Side-chain replacements in a minibinder against a polyketide cyclase

The binder covered a two-part surface on a polyketide cyclase from a Vulcanimicrobiota bacterium. One part consisted of strands and loops displaying methionine, tryptophan and histidine, and the other was a helix with exposed leucines among charged residues.

Target sequence: MSQPLHTSHARTYTGTKRRIFHLLEQMGTSGDHVWPYASQPFMRTAGPLTPGRTEAWHLGIHARLDDVVPEERIVWRFLNEGVDGTHGFYLHTEGKQTTVEHRVDVELAEPDGRLLWRRVEDQQSRAIEGLFEKLGRALKR

Starting binder, 63 residues long: MTKEEIKHRIANLKMVAEYYAKEYEKVKEEGKGSPDALRLMKIAAKSALKYYEKVKELEKMLQ

Modelled complex:
């Protein structure tokens, strides 16, 4: 038995998709200026983002890179047991404004997927909002 | 995979394993033996062990 879940957070910035994408793709590297937690870092496989090979770990979430389209999206597939689906960043530009949307699109298996997601969802949401705040600050530099 | 890449992955996986070890203790303390807590503890323990085992495998590659 599984339960679908679709959530998103979005923030709009003055800035280009290129610049914003560059900041997001540096997450988990020495050039990471957007992840909000020093003591619980976003960790990933070293090197370039390579779909099917790059993995990441943060806040109890384990994921493998599913899709990367430069300046458009970075999508991770969950590897946590009981969580089937993706989370990622999607960029849309209108004029001089770029909107960054973080989406979660999953099926949660009962009971383990549901229990895991209940445990992590508030922390994940707060992390995304913190990331959006830091992204805004990085863009002003 | 270079020696530097192996060391980097070991460091990261140790942090992941420690996260799950701490999660186990947090769930144990907060859950007071409830069935949901026991399941979450099992998940956290399984995850911690998985990453400690991966660290062991990578450490052998450096020897």
């Amino acid at each position: 038995m599984s339960q679908p879940l679709h959530t998103s957070h979005a923030r709009t910035y003055t800035g280009t998709k290129r610049r914003i994408f560059h900041l997001l793709e540096q997450m988990g590297t020495s050039g990471d200026h957007v992840w909000p937690y020093a003591s619980q870092p976003f960790m990933r496989t070293a090197g370039p983002l390579t779909p099917g090979r790059t993995e990441a770990w943060h806040l109890g979430i384990h994921a493998r890179l599913d899709d990367v389209v430069p300046e458009e999206r970075i999508v991770w597939r969950f590897l946590n047991e009981g969580v089937d689906g993706t989370h990622g960043f999607y960029l849309h530009t209108e004029g001089k404004q770029t909107t960054v949307e973080h989406r979660v699109d999953v099926e949660l298996a009962e009971p383990d997927g549901r229990l895991l997601w209940r445990r992590v969802e508030d922390q994940q949401s707060r992390a995304i909002e913190g990331l959006f705040e830091k992204l805004g600050r990085a863009l002003k530099r | 995979m270079t020696k530097e890449e192996i060391k980097h992955r070991i460091a990261n996986l140790k942090m992941v394993a420690e996260y799950y070890a701490k999660e186990y203790e947090k769930v144990k303390e907060e859950g007071k033996g409830s069935p949901d807590a026991l399941r979450l503890m099992k998940i956290a323990a399984k995850s911690a062990l998985k990453y400690y085992e991966k660290v062991k495998e990578l450490e052998k590659m450096l020897q």

The binder's first helix laid Asn12, Leu13, Met15, Val16, Tyr19 and Tyr20 across the region of target Met43, Trp57 and Gly60, while its Glu23, Val27 and Glu30 met target Arg119. The second helix covered target Pro111, Asp112 and Leu115 and reached Glu81, Trp57 and His62. Every structure here, like every gain, loss or tie, was computed rather than measured. Each step made one replacement in the reference, meaning the best design up to that point, and was compared with it.

Alanine in place of binder Glu23 made predicted binding much weaker. The glutamate had rested against target Arg119 and formed a salt bridge with it. A methyl group offers neither that reach nor that charge, which probably explains the loss, although the variant could not be placed reliably on the target.

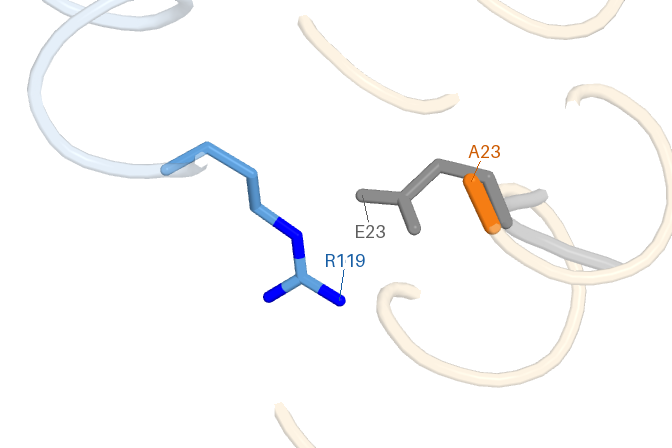
Alanine in place of Glu23 beside target Arg119, with the old side chain gray, the new one orange and target residues blue. In every panel, a dashed line is a polar contact in that particular model; some don't hold up in repeat predictions, and the text doesn't count them.

Arginine in place of binder Tyr51: a much worse binder, by prediction. This second-helix tyrosine had leaned on target Trp57 and hydrogen-bonded to both Trp57 and His62. No dependable arrangement of the complex emerged with arginine, suggesting that a flexible, charged chain was a poor substitute for a flat ring carrying a hydroxyl.

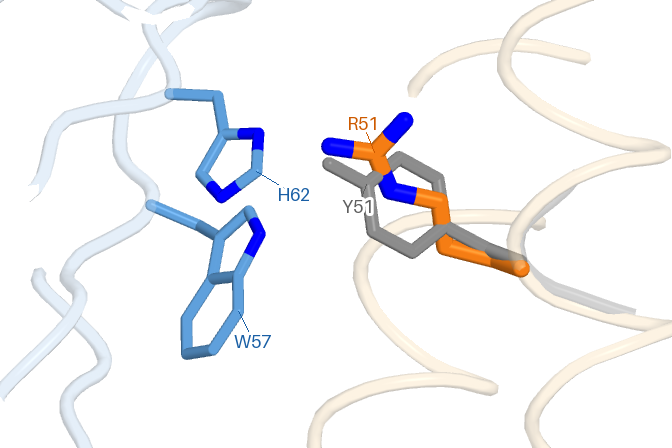
Arginine in place of Tyr51, with target Trp57 and His62.

The outcome of aspartate in place of binder Asn12 was a large predicted stabilization of the complex. Asparagine had lain against target Met43, whereas aspartate only grazed Thr45. The binder shifted: Leu13 left target Trp57, Met15 and Tyr19 moved onto it, and Tyr19 gained a hydrogen bond to the target's His58 backbone. These contacts did not clearly explain so large a gain. The Asp12 design became the reference.

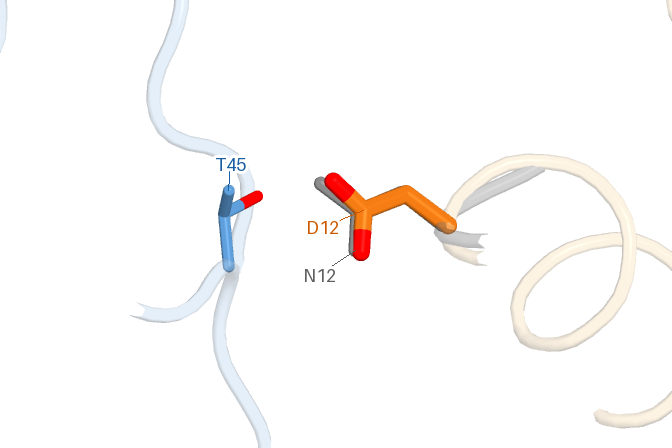
Aspartate in place of Asn12, with target Thr45.

Isoleucine in place of binder Tyr19 made computed binding weaker. Tyrosine had touched target Trp57 and hydrogen-bonded to the backbone of His58, Gly60 and Ile61. Isoleucine met only Met43 and Trp57. A branched, wholly nonpolar side chain may have been a poor fit beside that stretch of polar backbone.

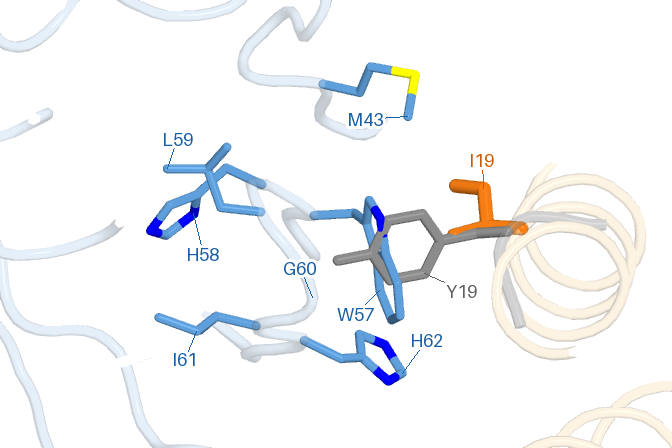
Isoleucine in place of Tyr19, with target Met43 and Trp57 through His62.

Methionine in place of binder Arg39: a much worse predicted binder. From the second helix, arginine had stretched across target Pro111 and Leu115 and formed a salt bridge with Asp112. Methionine kept both nonpolar contacts, so the missing charge pair was the likely cost. Farther away, binder Tyr19 also lost its hold on target His58.

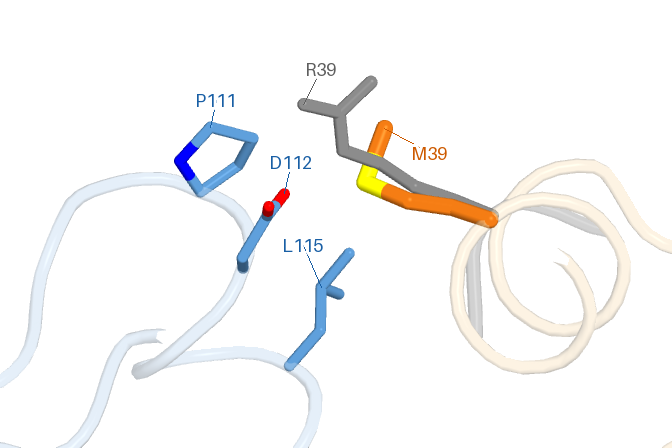
Methionine in place of Arg39, with target Pro111, Asp112 and Leu115.

The outcome of phenylalanine in place of binder Arg39 was a greatly destabilized complex in the model. The variant's position was too uncertain for its contacts to be read. An aromatic ring cannot form arginine's salt bridge with target Asp112, and its rigid bulk may also have sat badly against Pro111 and Leu115.

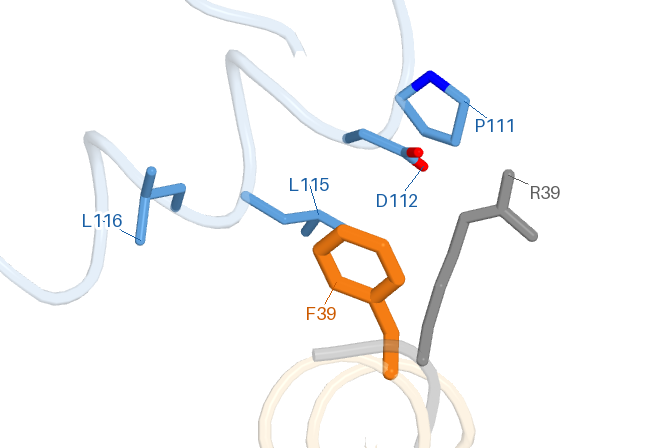
Phenylalanine in place of Arg39, with target Pro111, Asp112, Leu115 and Leu116.

Leucine in place of binder Arg39 made expected binding much weaker. Like methionine, it preserved the contacts with target Pro111 and Leu115 while giving up the salt bridge to Asp112. Covering the nonpolar part of this site was apparently not enough.

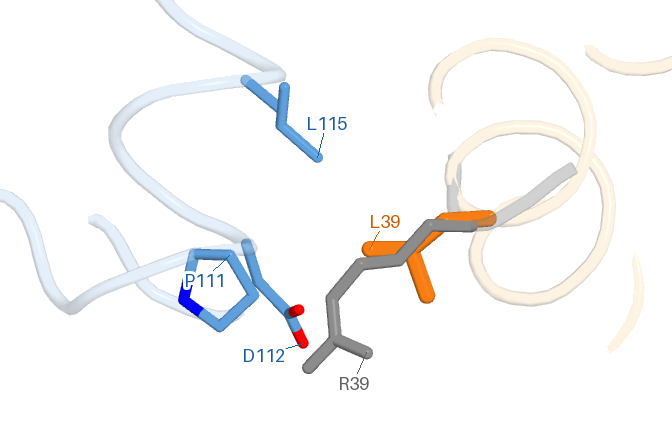
Leucine in place of Arg39, with target Pro111, Asp112 and Leu115.

Arginine in place of binder Leu40: a far worse binder, as modelled. In the reference, leucine had nestled against Leu115, Leu116 and Arg119 on the target helix. The variant gave no trustworthy bound structure. Plausibly, a positive charge was unwelcome between hydrophobic leucines and another arginine.

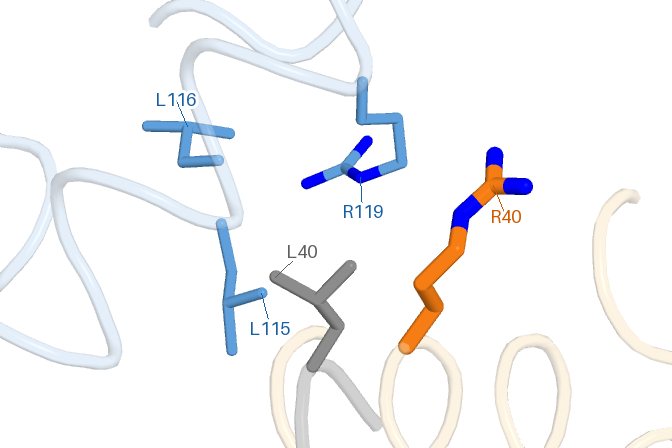
Arginine in place of Leu40, with target Leu115, Leu116 and Arg119.

With asparagine in place of binder Arg9, the predicted outcome was a much less stable complex. Arginine, early in the first helix, had paired with target Glu55 despite lying near the like-charged Arg64. Asparagine instead hydrogen-bonded to the backbone of target Ala46, and the binder moved, bringing its Glu5 and His8 onto that alanine and drawing Met15 off target Trp57. The effect of losing the salt bridge could not be separated from that of the movement.

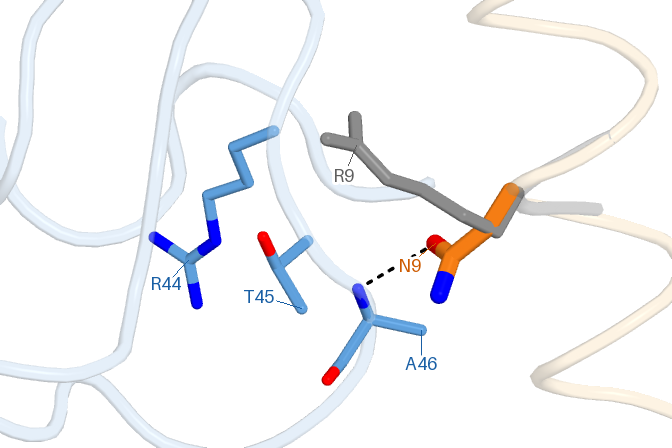
Asparagine in place of Arg9, with target Arg44, Thr45 and Ala46.

Lysine in place of binder Arg39 made predicted binding weaker, though less severely than the uncharged replacements had. Lysine still touched target Leu115 but lost Pro111 and the salt bridge to Asp112. Positive charge seemed to help, while arginine's longer reach and broad guanidinium tip were probably needed to complete the pairing.

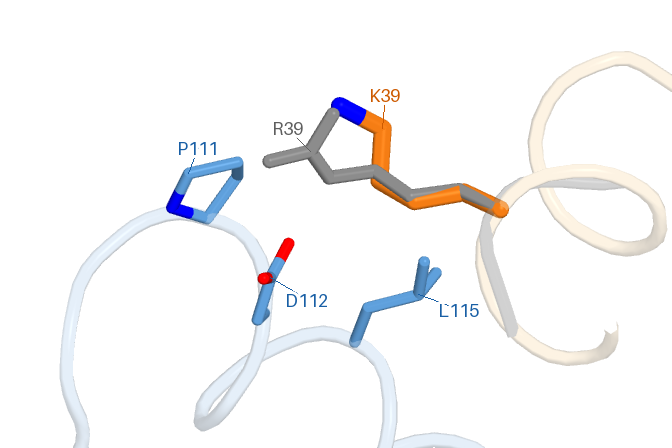
Lysine in place of Arg39, with target Pro111, Asp112 and Leu115.

Phenylalanine in place of binder Val16: a much worse binder in the calculations. Valine had sat against Trp57 and His62 on the target's strands. The ring kept these and added Thr45, Glu55 and Ala56, while binder Tyr19 lost backbone hydrogen bonds to target His58 and Ile61. Despite touching more of the target, the larger side chain may have crowded the first helix out of its close fit.

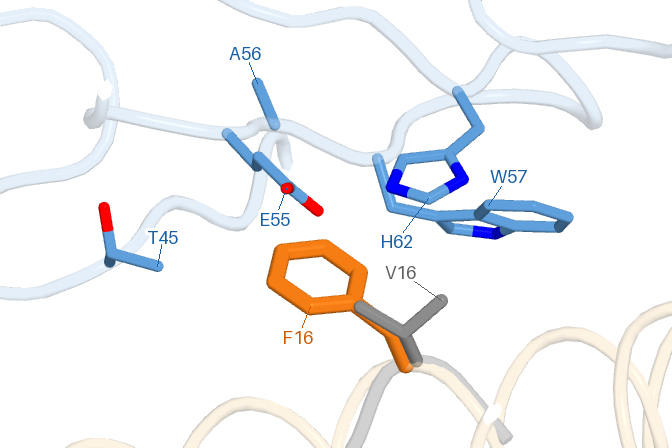
Phenylalanine in place of Val16, with target Thr45, Glu55, Ala56, Trp57 and His62.

The outcome of leucine in place of binder Asp12 was a complex of about the same predicted stability. Where aspartate had brushed target Thr45, leucine lay against Met43, Thr45 and Trp57. The binder shifted, returning Leu13 to target Trp57 and breaking the salt bridge from Arg9 to target Glu55. New hydrophobic contact may have balanced the losses, and a negative charge at position 12 was evidently dispensable. The reference kept Asp12.

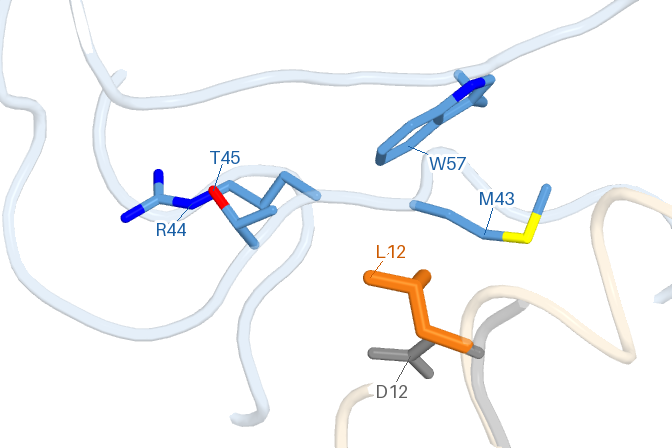
Leucine in place of Asp12, with target Met43, Arg44, Thr45 and Trp57.

Threonine in place of binder Lys26 made little difference to computed binding. Lysine had held its positive charge near target Arg119, which the shorter, neutral threonine scarcely reached. Removing a possible repulsion brought no clear benefit, perhaps because a flexible lysine can keep its charge in water. Lys26 stayed.

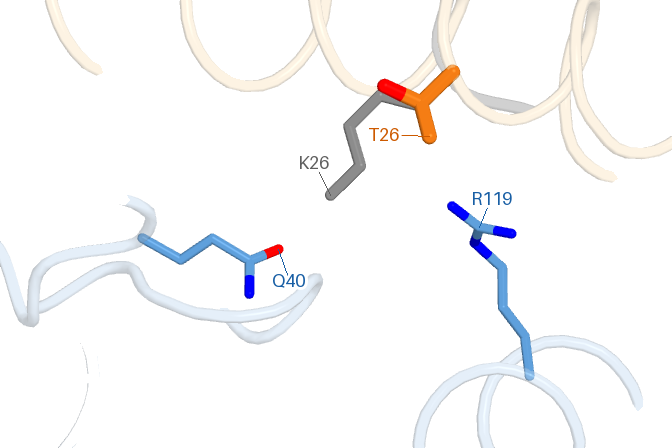
Threonine in place of Lys26, with target Gln40 and Arg119.

Tryptophan in place of binder Leu40: a much worse predicted binder. The indole retained leucine's contacts with target Leu116 and Arg119 but lost Leu115. The binder also moved, taking Met15 and Tyr19 off target Trp57. Together with the arginine result, this suggested that the site needed modest size as well as nonpolar character.

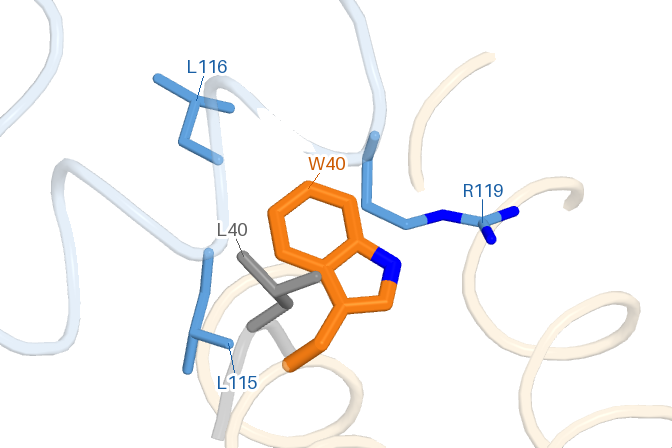
Tryptophan in place of Leu40, with target Leu115, Leu116 and Arg119.

With aspartate in place of binder Val27, the modelled outcome was strong destabilization of the complex. Valine had rested on target Arg119. Aspartate kept that contact and formed a salt bridge, but binder Glu30 lost its own bridge to the same arginine. The replacement thus traded one charge pair for another, probably at the price of crowding an acid between binder Glu23 and Glu30 and removing nonpolar cover.

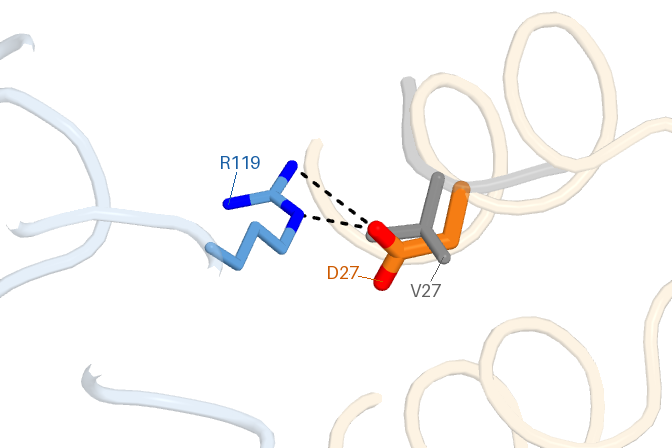
Aspartate in place of Val27, with target Arg119.

Isoleucine in place of binder Val16 made predicted binding stronger. Valine had touched target Trp57 and His62, and isoleucine touched only Trp57, so the contacts alone did not account for the gain. One extra carbon may have filled the space more snugly without the bulk of phenylalanine. Ile16 joined Asp12 in the new reference.

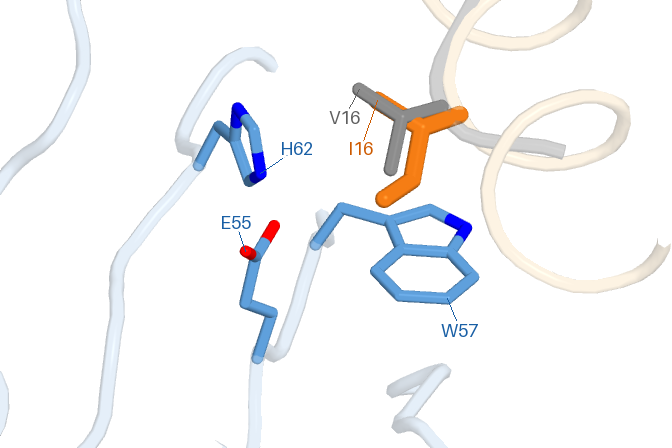
Isoleucine in place of Val16, with target Glu55, Trp57 and His62.

Glutamine in place of binder Tyr20: a far worse binder, by prediction. Tyrosine had both pressed against target His62 and hydrogen-bonded to it, whereas glutamine made only glancing contact. A new hydrogen bond from binder Lys26 to target Gln40 did not compensate. The histidine seemed to need the ring's surface and reach, beyond a merely polar partner.

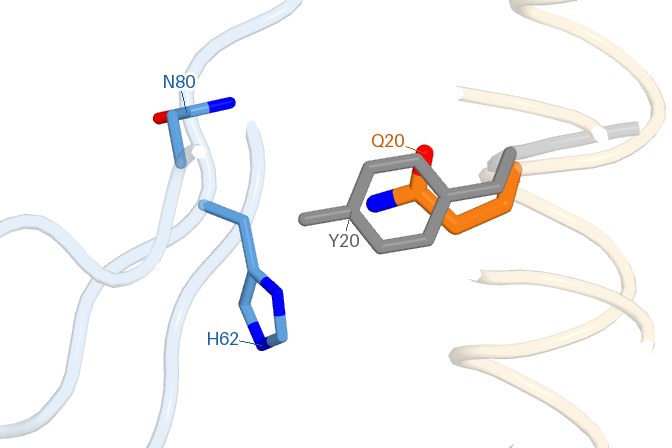
Glutamine in place of Tyr20, with target His62 and Asn80.

The outcome of glutamine in place of binder Tyr19 was a more stable predicted complex. Glutamine gave up tyrosine's hydrogen bonds to the target backbone at His58, Gly60 and Ile61 and lay against Met43 and Trp57. Binder Asp12 gained a hydrogen bond to the backbone of target Ala46, and binder Met15 moved from Trp57 to Met43 and Arg44. Isoleucine at position 19 had touched the same target residues and fared worse, so glutamine's flexibility or polar tip may have mattered, although that earlier variant also lacked Ile16. Gln19 was carried into the reference.

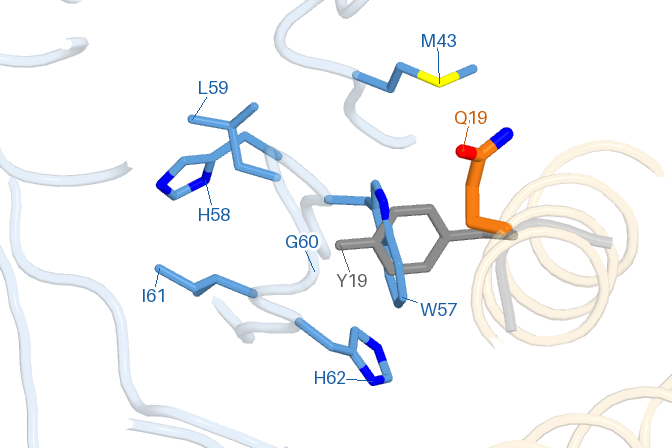
Glutamine in place of Tyr19, with target Met43 and Trp57 through His62.

Histidine in place of binder Ile43 left expected binding about the same. Isoleucine had leaned on target Asp112. Histidine added a hydrogen bond to it and reached Glu81, but binder Lys46 lost its salt bridge with that glutamate. The changes may have cancelled, and the reference kept Ile43.

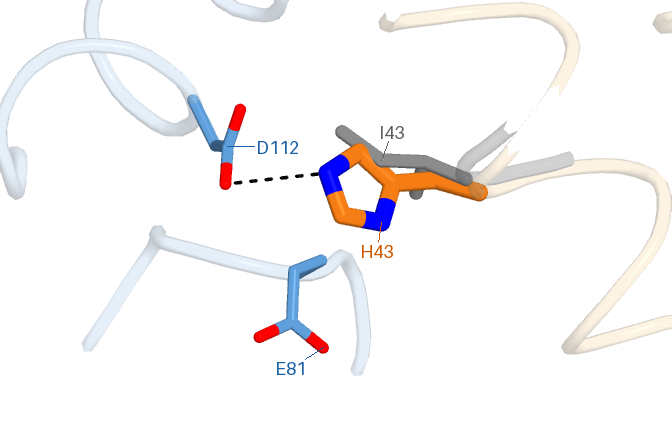
Histidine in place of Ile43, with target Glu81 and Asp112.

The best design overall carried aspartate in place of Asn12, isoleucine in place of Val16 and glutamine in place of Tyr19. It was predicted to bind far better than the starting design, and its interface was modelled with confidence.

Final binder sequence: MTKEEIKHRIADLKMIAEQYAKEYEKVKEEGKGSPDALRLMKIAAKSALKYYEKVKELEKMLQ

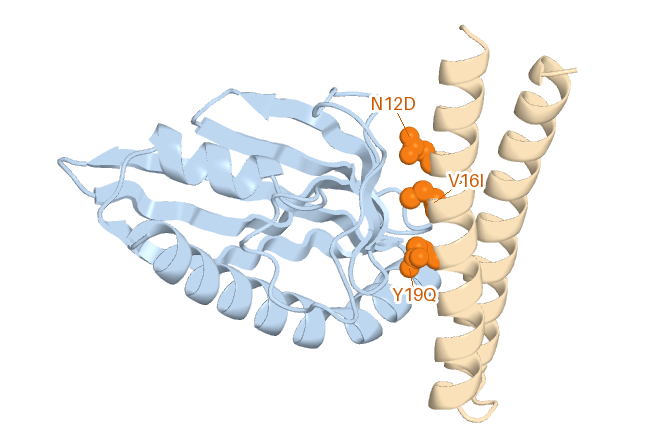
The whole final complex, with the target pale blue, the binder pale orange and the side chains of binder Asp12, Ile16 and Gln19 as orange spheres.

Against the target helix, the predictions favored well-placed charges around compact nonpolar residues. Binder Glu23 and Glu30 paired with target Arg119, with Val27 between them, and binder Arg39 paired with target Asp112 while joining Leu40 over target Leu115. Even lysine fell short at position 39. Salt bridges from binder Asp36 to target Arg118 and from binder Lys46 to target Glu81 were also present, though neither position was varied.

Over the strands and loops, the predictions favored aspartate or leucine at binder position 12, a medium-sized branched side chain at 16 and glutamine at 19, the last lying on target Met43 and Trp57. They favored tyrosines at 20 and 51, which in the final model both touched target His62 and hydrogen-bonded to His62 and Glu55, respectively. Arginine was preferred to asparagine at position 9, although it was not among the final contacts, while positions 26 and 43 each tolerated the one alternative tried. The things to avoid were large aromatics at 16 or 40, a positive charge at 40, an acid at 27, and loss of the charged groups at 23 and 39. An added contact or salt bridge was no guarantee of better predicted binding, since it often came with the loss of another.